# Redesigning a nanobody against a Eurybiavirus KTSC domain-containing protein

The target, a KTSC domain-containing protein from Eurybiavirus (possibly a single domain of it): MAAKKHTFDIGTLSSAIDKISMQGSKVFINFSGNEKTYEYSWKPANRDFLSALEGFVKNPESFSLGRFYNDSLRNGDLIQVSV

The starting nanobody (VHH): QVQLVESGGGLVQAGGSLRLSCAASGNISSPYLVGWYRQTPGSQRELVATIYLDSGGYAGNTNYVDSVKGRFTISGDNAKNTVYLQMSSLKPEDTAVYYCNLQLLIDSPPGNYDYWGQGTQVTVSS

The site combined a target helix carrying Y69, L73 and R74 with strand residues F31, Y38, I79 and Q80 and loop residues N34, K36 and V83. The nanobody's CDR3 lay against the aromatic residues, CDR2 met the helix, and CDR1 and the framework covered the C-terminal stretch. Residues are numbered sequentially along each chain, without an antibody scheme.

Every structure and binding effect here, however plausible, was computed and not measured. Each design made one change to the template, meaning the best nanobody up to that point.

## Design 1: P110->F

P110->F in CDR3 was predicted to bind better, and became the template. The proline had only grazed target S32, and the phenylalanine found no stable partner, although binder Y113 now packed against target N34. Removing proline may have let the loop settle differently, but the contacts do not explain the gain.

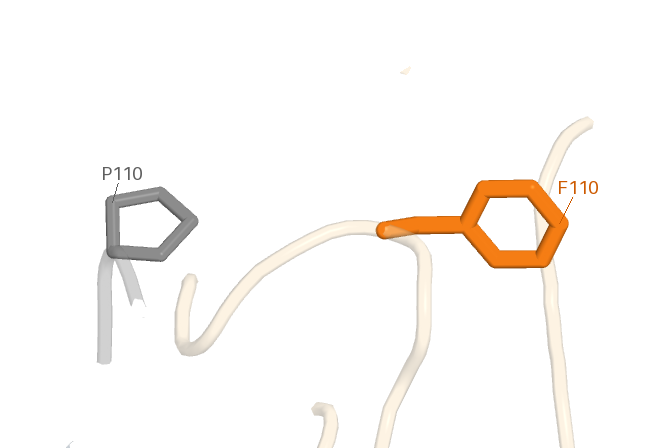
P110->F with the old binder laid onto the new pose, the old side chain gray and the new orange; target residues, blue in close-ups, are too distant to appear. Each close-up shows one of several predicted models, with close polar atoms joined by dashes; the discussion ignores those that don't recur across predictions.

## Design 2: L33->Q

With L33->Q in CDR1, predicted affinity fell sharply. Leucine had packed against target Q80, whereas the glutamine variant could not be placed with confidence. The position probably needs a nonpolar surface, even opposite a polar residue.

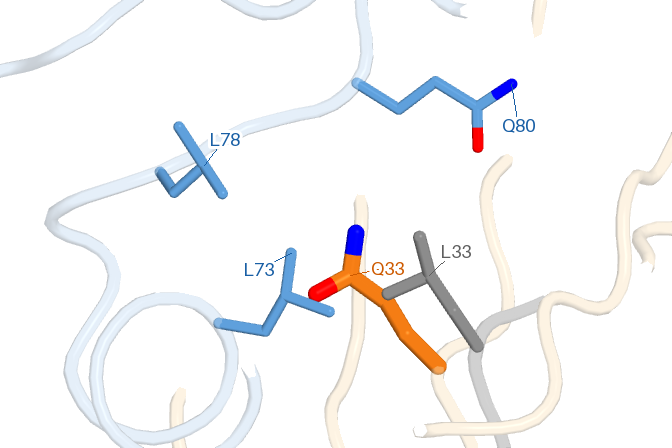
L33->Q with target L73, L78 and Q80.

## Design 3: D54->I

D54->I in CDR2 made the nanobody much less likely to bind, by the model. The aspartate had formed a salt bridge with target R74, which isoleucine cannot do. No reliable pose emerged, plausibly because that charge pair helped hold CDR2 against the helix.

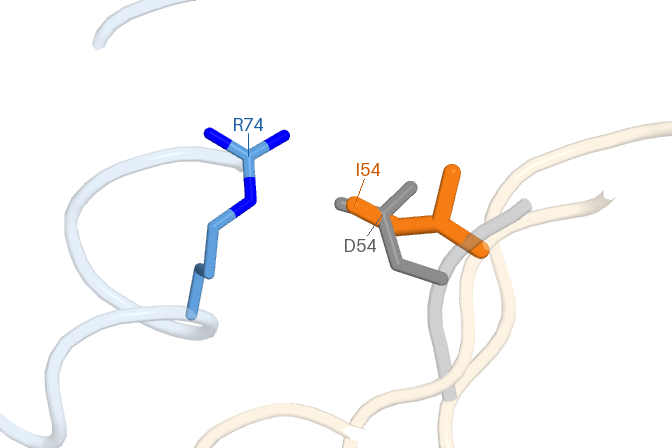
D54->I beside target R74.

## Design 4: D114->Y

D114->Y in CDR3 brought a large predicted loss. The aspartate had made a salt bridge with target K36 while both hydrogen bonding to and packing against target Y38. Tyrosine removed the charge and added bulk, and the model found no convincing complex.

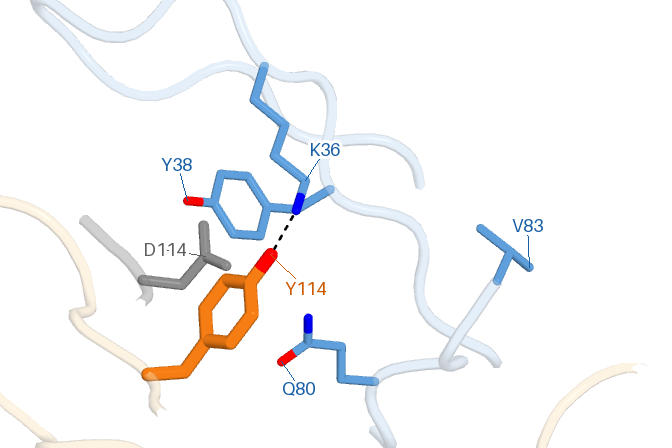
D114->Y with target K36, Y38, Q80 and V83.

## Design 5: N112->F

Predicted affinity rose with N112->F in CDR3, and the change was carried forward. Asparagine had packed against target F31 and made a backbone hydrogen bond to target N34. Phenylalanine gave up that bond but packed against both F31 and Y38, suggesting that this aromatic patch suits a nonpolar ring.

Elsewhere, binder Y52 gained hydrogen bonds to target N70 and binder Y37 reached target V83. Binder Q103 lost its bonds to target Y40 and Y69, and binder L105 left target L73.

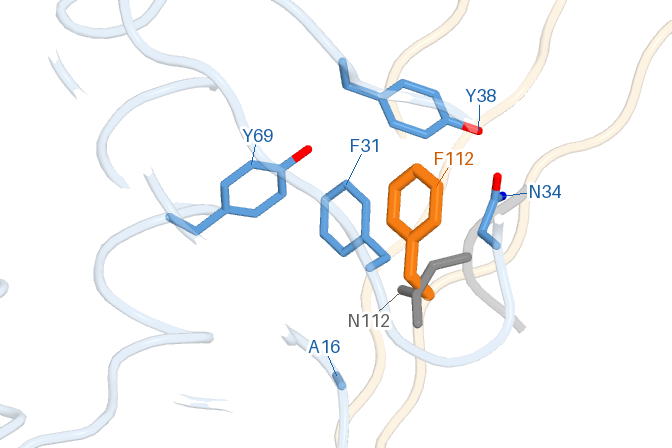
N112->F among target A16, F31, N34, Y38 and Y69.

## Design 6: D114->Y

On the template carrying F112, D114->Y was predicted to bind far worse. This time there was a pose to inspect: tyrosine lay against target N34, having abandoned both K36 and Y38, and binder W116 lost target V83. New packing elsewhere apparently could not replace the aspartate's salt bridge and hydrogen bond.

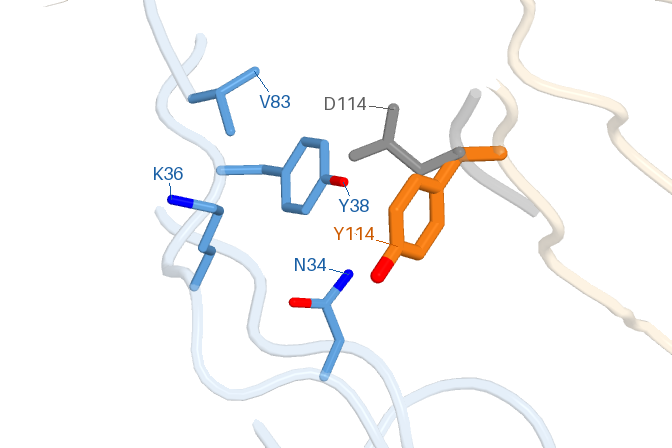
D114->Y with target N34, K36, Y38 and V83.

## Design 7: L105->N

L105->N in CDR3 was predicted to be very harmful. Leucine had rested on G66 and Y69 of the target helix, while asparagine only brushed N70. Binder I106 picked up target A16, I17 and F31, but binder Y52 lost its hydrogen bonds to target N70. A polar amide was probably a poor substitute for leucine's hydrophobic packing.

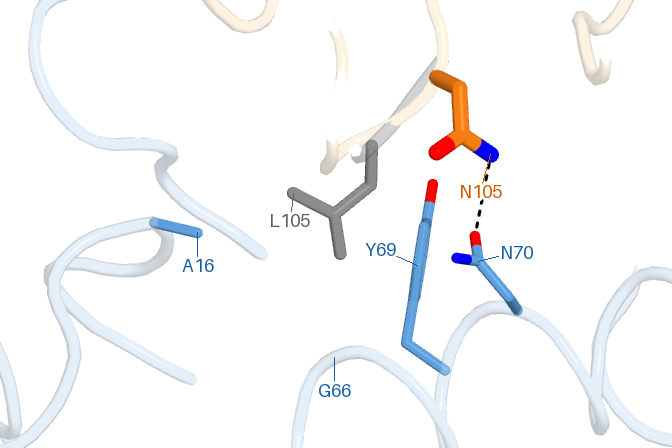
L105->N with target A16, G66, Y69 and N70.

## Design 8: F110->P

The reversion F110->P left predicted affinity about the same, and the template kept F110. Either residue packed against target S15 and A16, although with proline binder Y52 lost a hydrogen bond to target N70. In this loop arrangement, the aromatic ring seemed to offer little that proline could not.

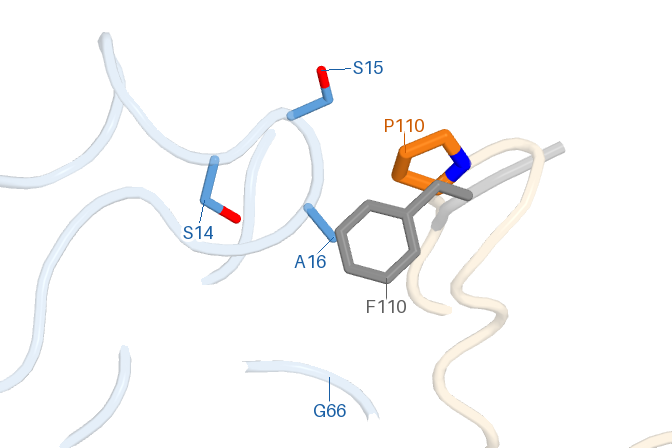
F110->P with target S14, S15, A16 and G66.

## Design 9: F112->Y

Predicted affinity dropped steeply with F112->Y. Tyrosine kept the packing against target F31 and Y38 and even added a hydrogen bond to Y38. However, binder D114 stopped packing against that same residue, and binder Y52 lost a bond to target N70. The hydroxyl may have disturbed a snug fit or been costly to bury; an extra hydrogen bond need not pay for itself.

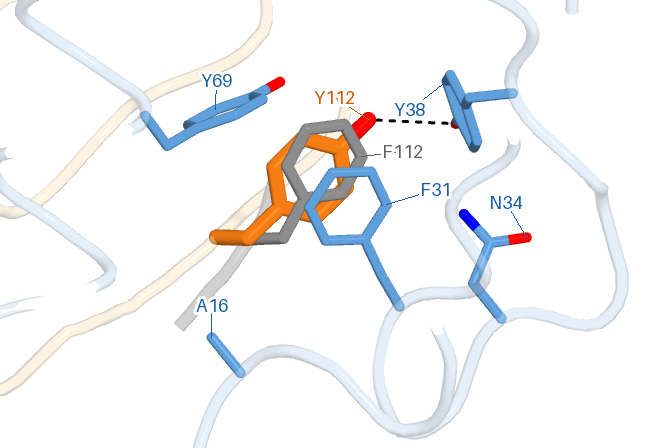
F112->Y among target A16, F31, N34, Y38 and Y69.

## Design 10: D107->P

D107->P in CDR3 gave a predicted gain and joined the template. Aspartate had no consistent target contact, and proline only skimmed target S64, G66, R67 and N70. The more telling differences lay elsewhere: binder F110 traded packing on target S15 for a backbone hydrogen bond to it and reached target I17, while binder Y37 bonded to target Q80. Proline restricts the backbone, so it may have favored a loop shape that seated F110 better.

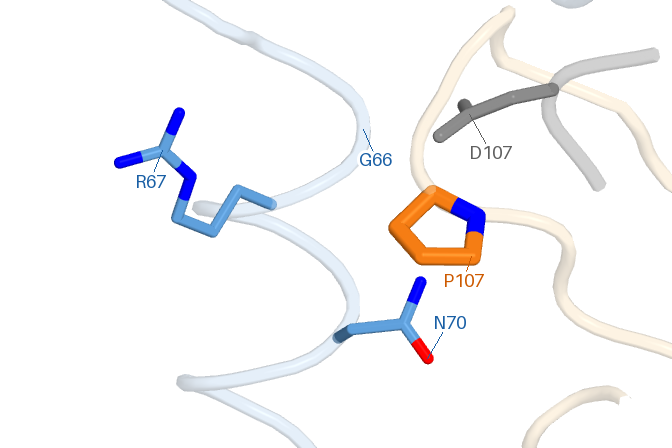
D107->P with the old binder laid onto the new pose, near target G66, R67 and N70.

## Design 11: Q103->L

The model rated Q103->L in CDR3 far less likely to bind. Glutamine had hydrogen bonded to target Q80; leucine made only glancing contact with Q80 and Y38, and binder F110 lost target L65. This spot appeared to need a polar partner for the target's amide.

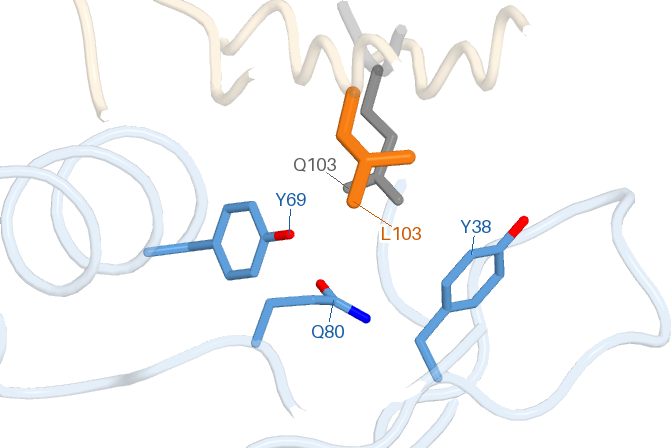
Q103->L with target Y38, Y69 and Q80.

## Design 12: D114->Y

With P107 in place, D114->Y again caused a large predicted loss. The template's aspartate still engaged target K36 and Y38, and the tyrosine variant had no trustworthy pose. The same result on three templates suggested a real dependence, within the model, on this small acidic side chain.

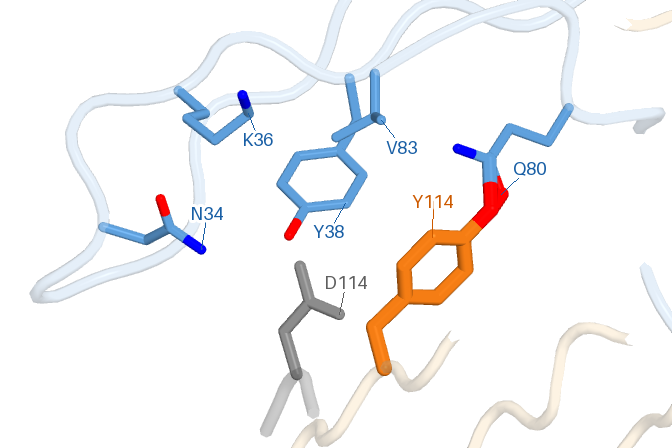
D114->Y with target N34, K36, Y38, Q80 and V83.

## Design 13: Y52->S

Y52->S in CDR2 was predicted to bind worse. Tyrosine had hydrogen bonded to target N70 and packed along N70, L73 and R74, whereas serine hardly reached the latter two. Binder D54 and Y58 gained contacts with target R74, but binder F110 lost target S15, A16 and I17. Serine kept a hydroxyl but presumably lacked the reach and surface to span the helix.

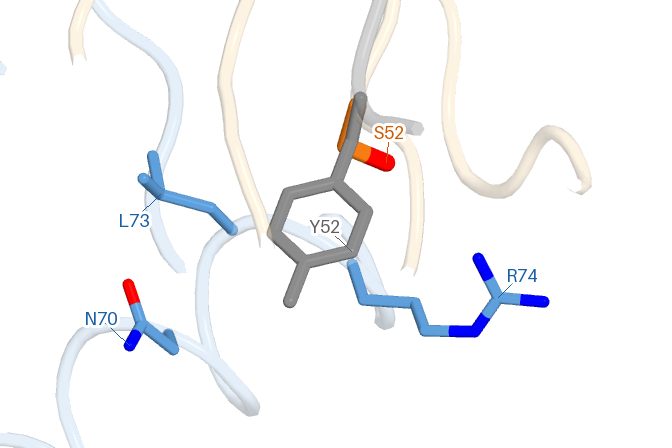
Y52->S against target N70, L73 and R74.

## Design 14: F110->P

On the P107 template, F110->P lowered predicted affinity. Phenylalanine by now packed against target A16, I17, L65, G66 and Y69, besides its backbone bond to S15. Proline retained only packing on S15. The reversion that had been neutral in design 8 probably mattered here because the ring had more to lose.

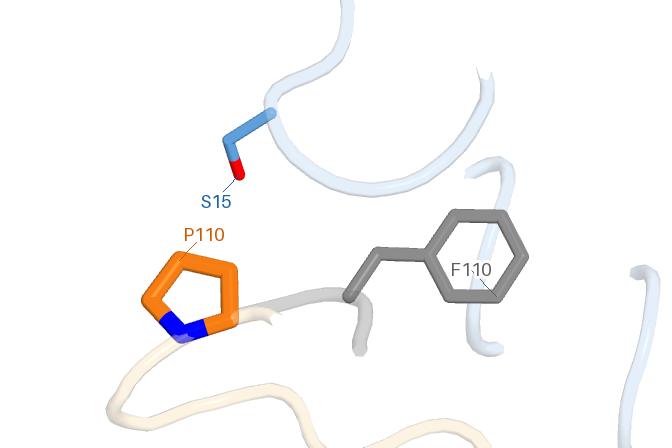
F110->P with the old binder laid onto the new pose, beside target S15.

## Design 15: F110->N

F110->N was predicted to be strongly harmful. Asparagine held none of the ring's contacts and made no lasting ones of its own, and binder Y37 lost its bond to target Q80. The largely nonpolar patch between the target's loop and helix seemed to suit an amide even less than proline.

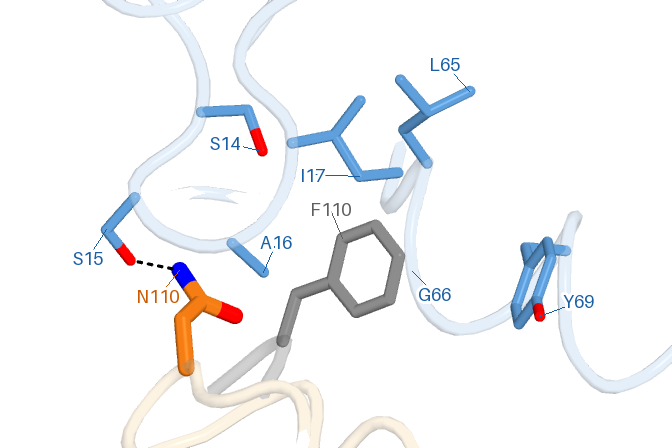
F110->N with target S14, S15, A16, I17, L65, G66 and Y69.

## Design 16: L105->F

Predicted affinity fell a long way with L105->F. Leucine had packed against target Y69 and made a backbone hydrogen bond to N70. Phenylalanine packed against Y69, N70 and L73 but lost that bond, while binder Y52 and F110 lost packing on target N70 and L65, respectively. Together with the asparagine result, this suggested that the position needs leucine's size and shape as well as its hydrophobicity.

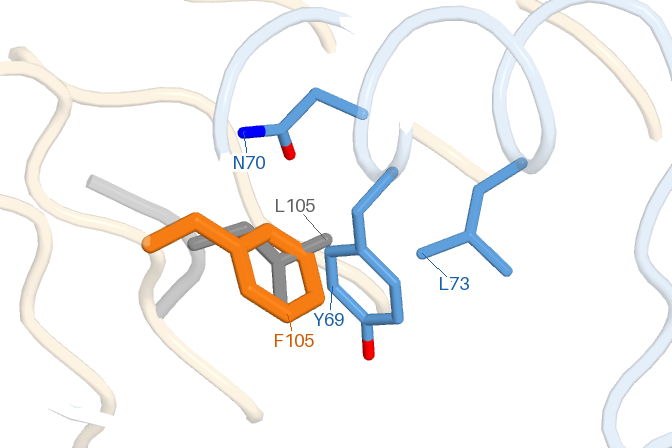
L105->F against target Y69, N70 and L73.

## Design 17: I106->L

I106->L in CDR3 produced a large predicted loss. Isoleucine had scarcely touched target N70, and leucine had no persistent contact, so direct interactions do not account for it. Binder F110 lost target A16 and I17, and binder Y37 lost its bond to target Q80. Isoleucine's branching next to the backbone may have helped shape the loop.

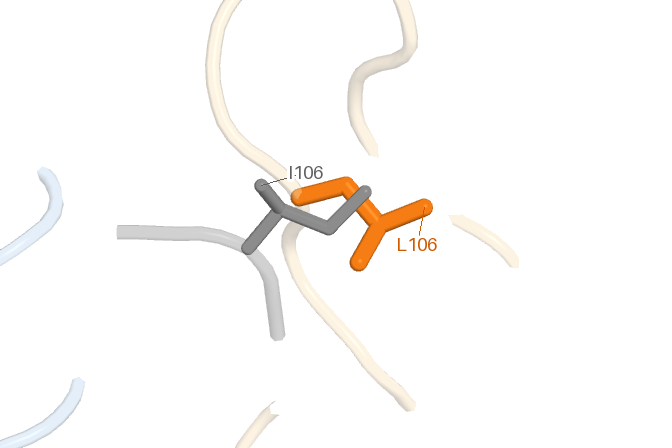
I106->L, with no target residue near enough to be drawn.

## The final nanobody

The best was design 10, carrying D107->P/P110->F/N112->F. It was predicted to bind far better than the starting nanobody, with a confidently modelled interface.

Its sequence: QVQLVESGGGLVQAGGSLRLSCAASGNISSPYLVGWYRQTPGSQRELVATIYLDSGGYAGNTNYVDSVKGRFTISGDNAKNTVYLQMSSLKPEDTAVYYCNLQLLIPSPFGFYDYWGQGTQVTVSS

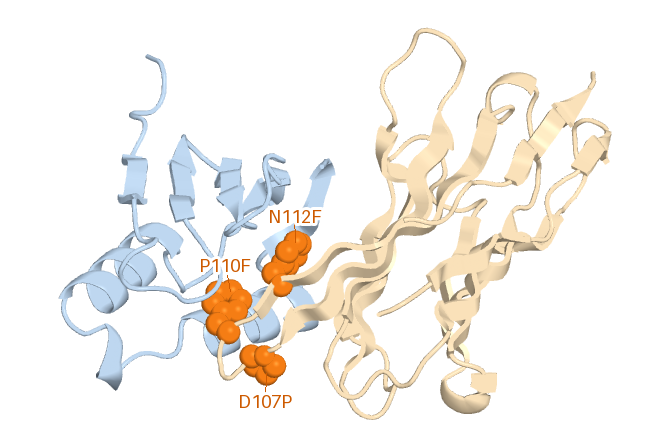
The final complex, with the target pale blue, the binder pale orange and the side chains that differ from the start as orange spheres.

## What this target wants from a binder

The predictions favored nonpolar CDR3 side chains of well-matched shape: binder F112 against target F31 and Y38, F110 between the target's A16/I17 loop and its helix, and L105 on target Y69. Binder P107 and I106 were also preferred, probably for their effect on loop conformation.

Around these, the model favored specific polar partners: binder D114 for target K36 and Y38, Q103 for target Q80, and Y52 across target N70, L73 and R74. Binder L33 against target Q80 and D54, which paired with target R74 early on, were each preferred to the one alternative tried. Framework residues Y37, L47, N61 and N63 completed the interface along the target's R74 to V83 stretch, but were not varied.

The predictions argued against removing either aspartate, putting amides at binder 33, 105 or 110, shrinking Y52, or making 103 nonpolar. They also disfavored a larger ring at 105, a hydroxyl at 112 and leucine at 106: on this surface, even a conservative change could cost much of the predicted affinity.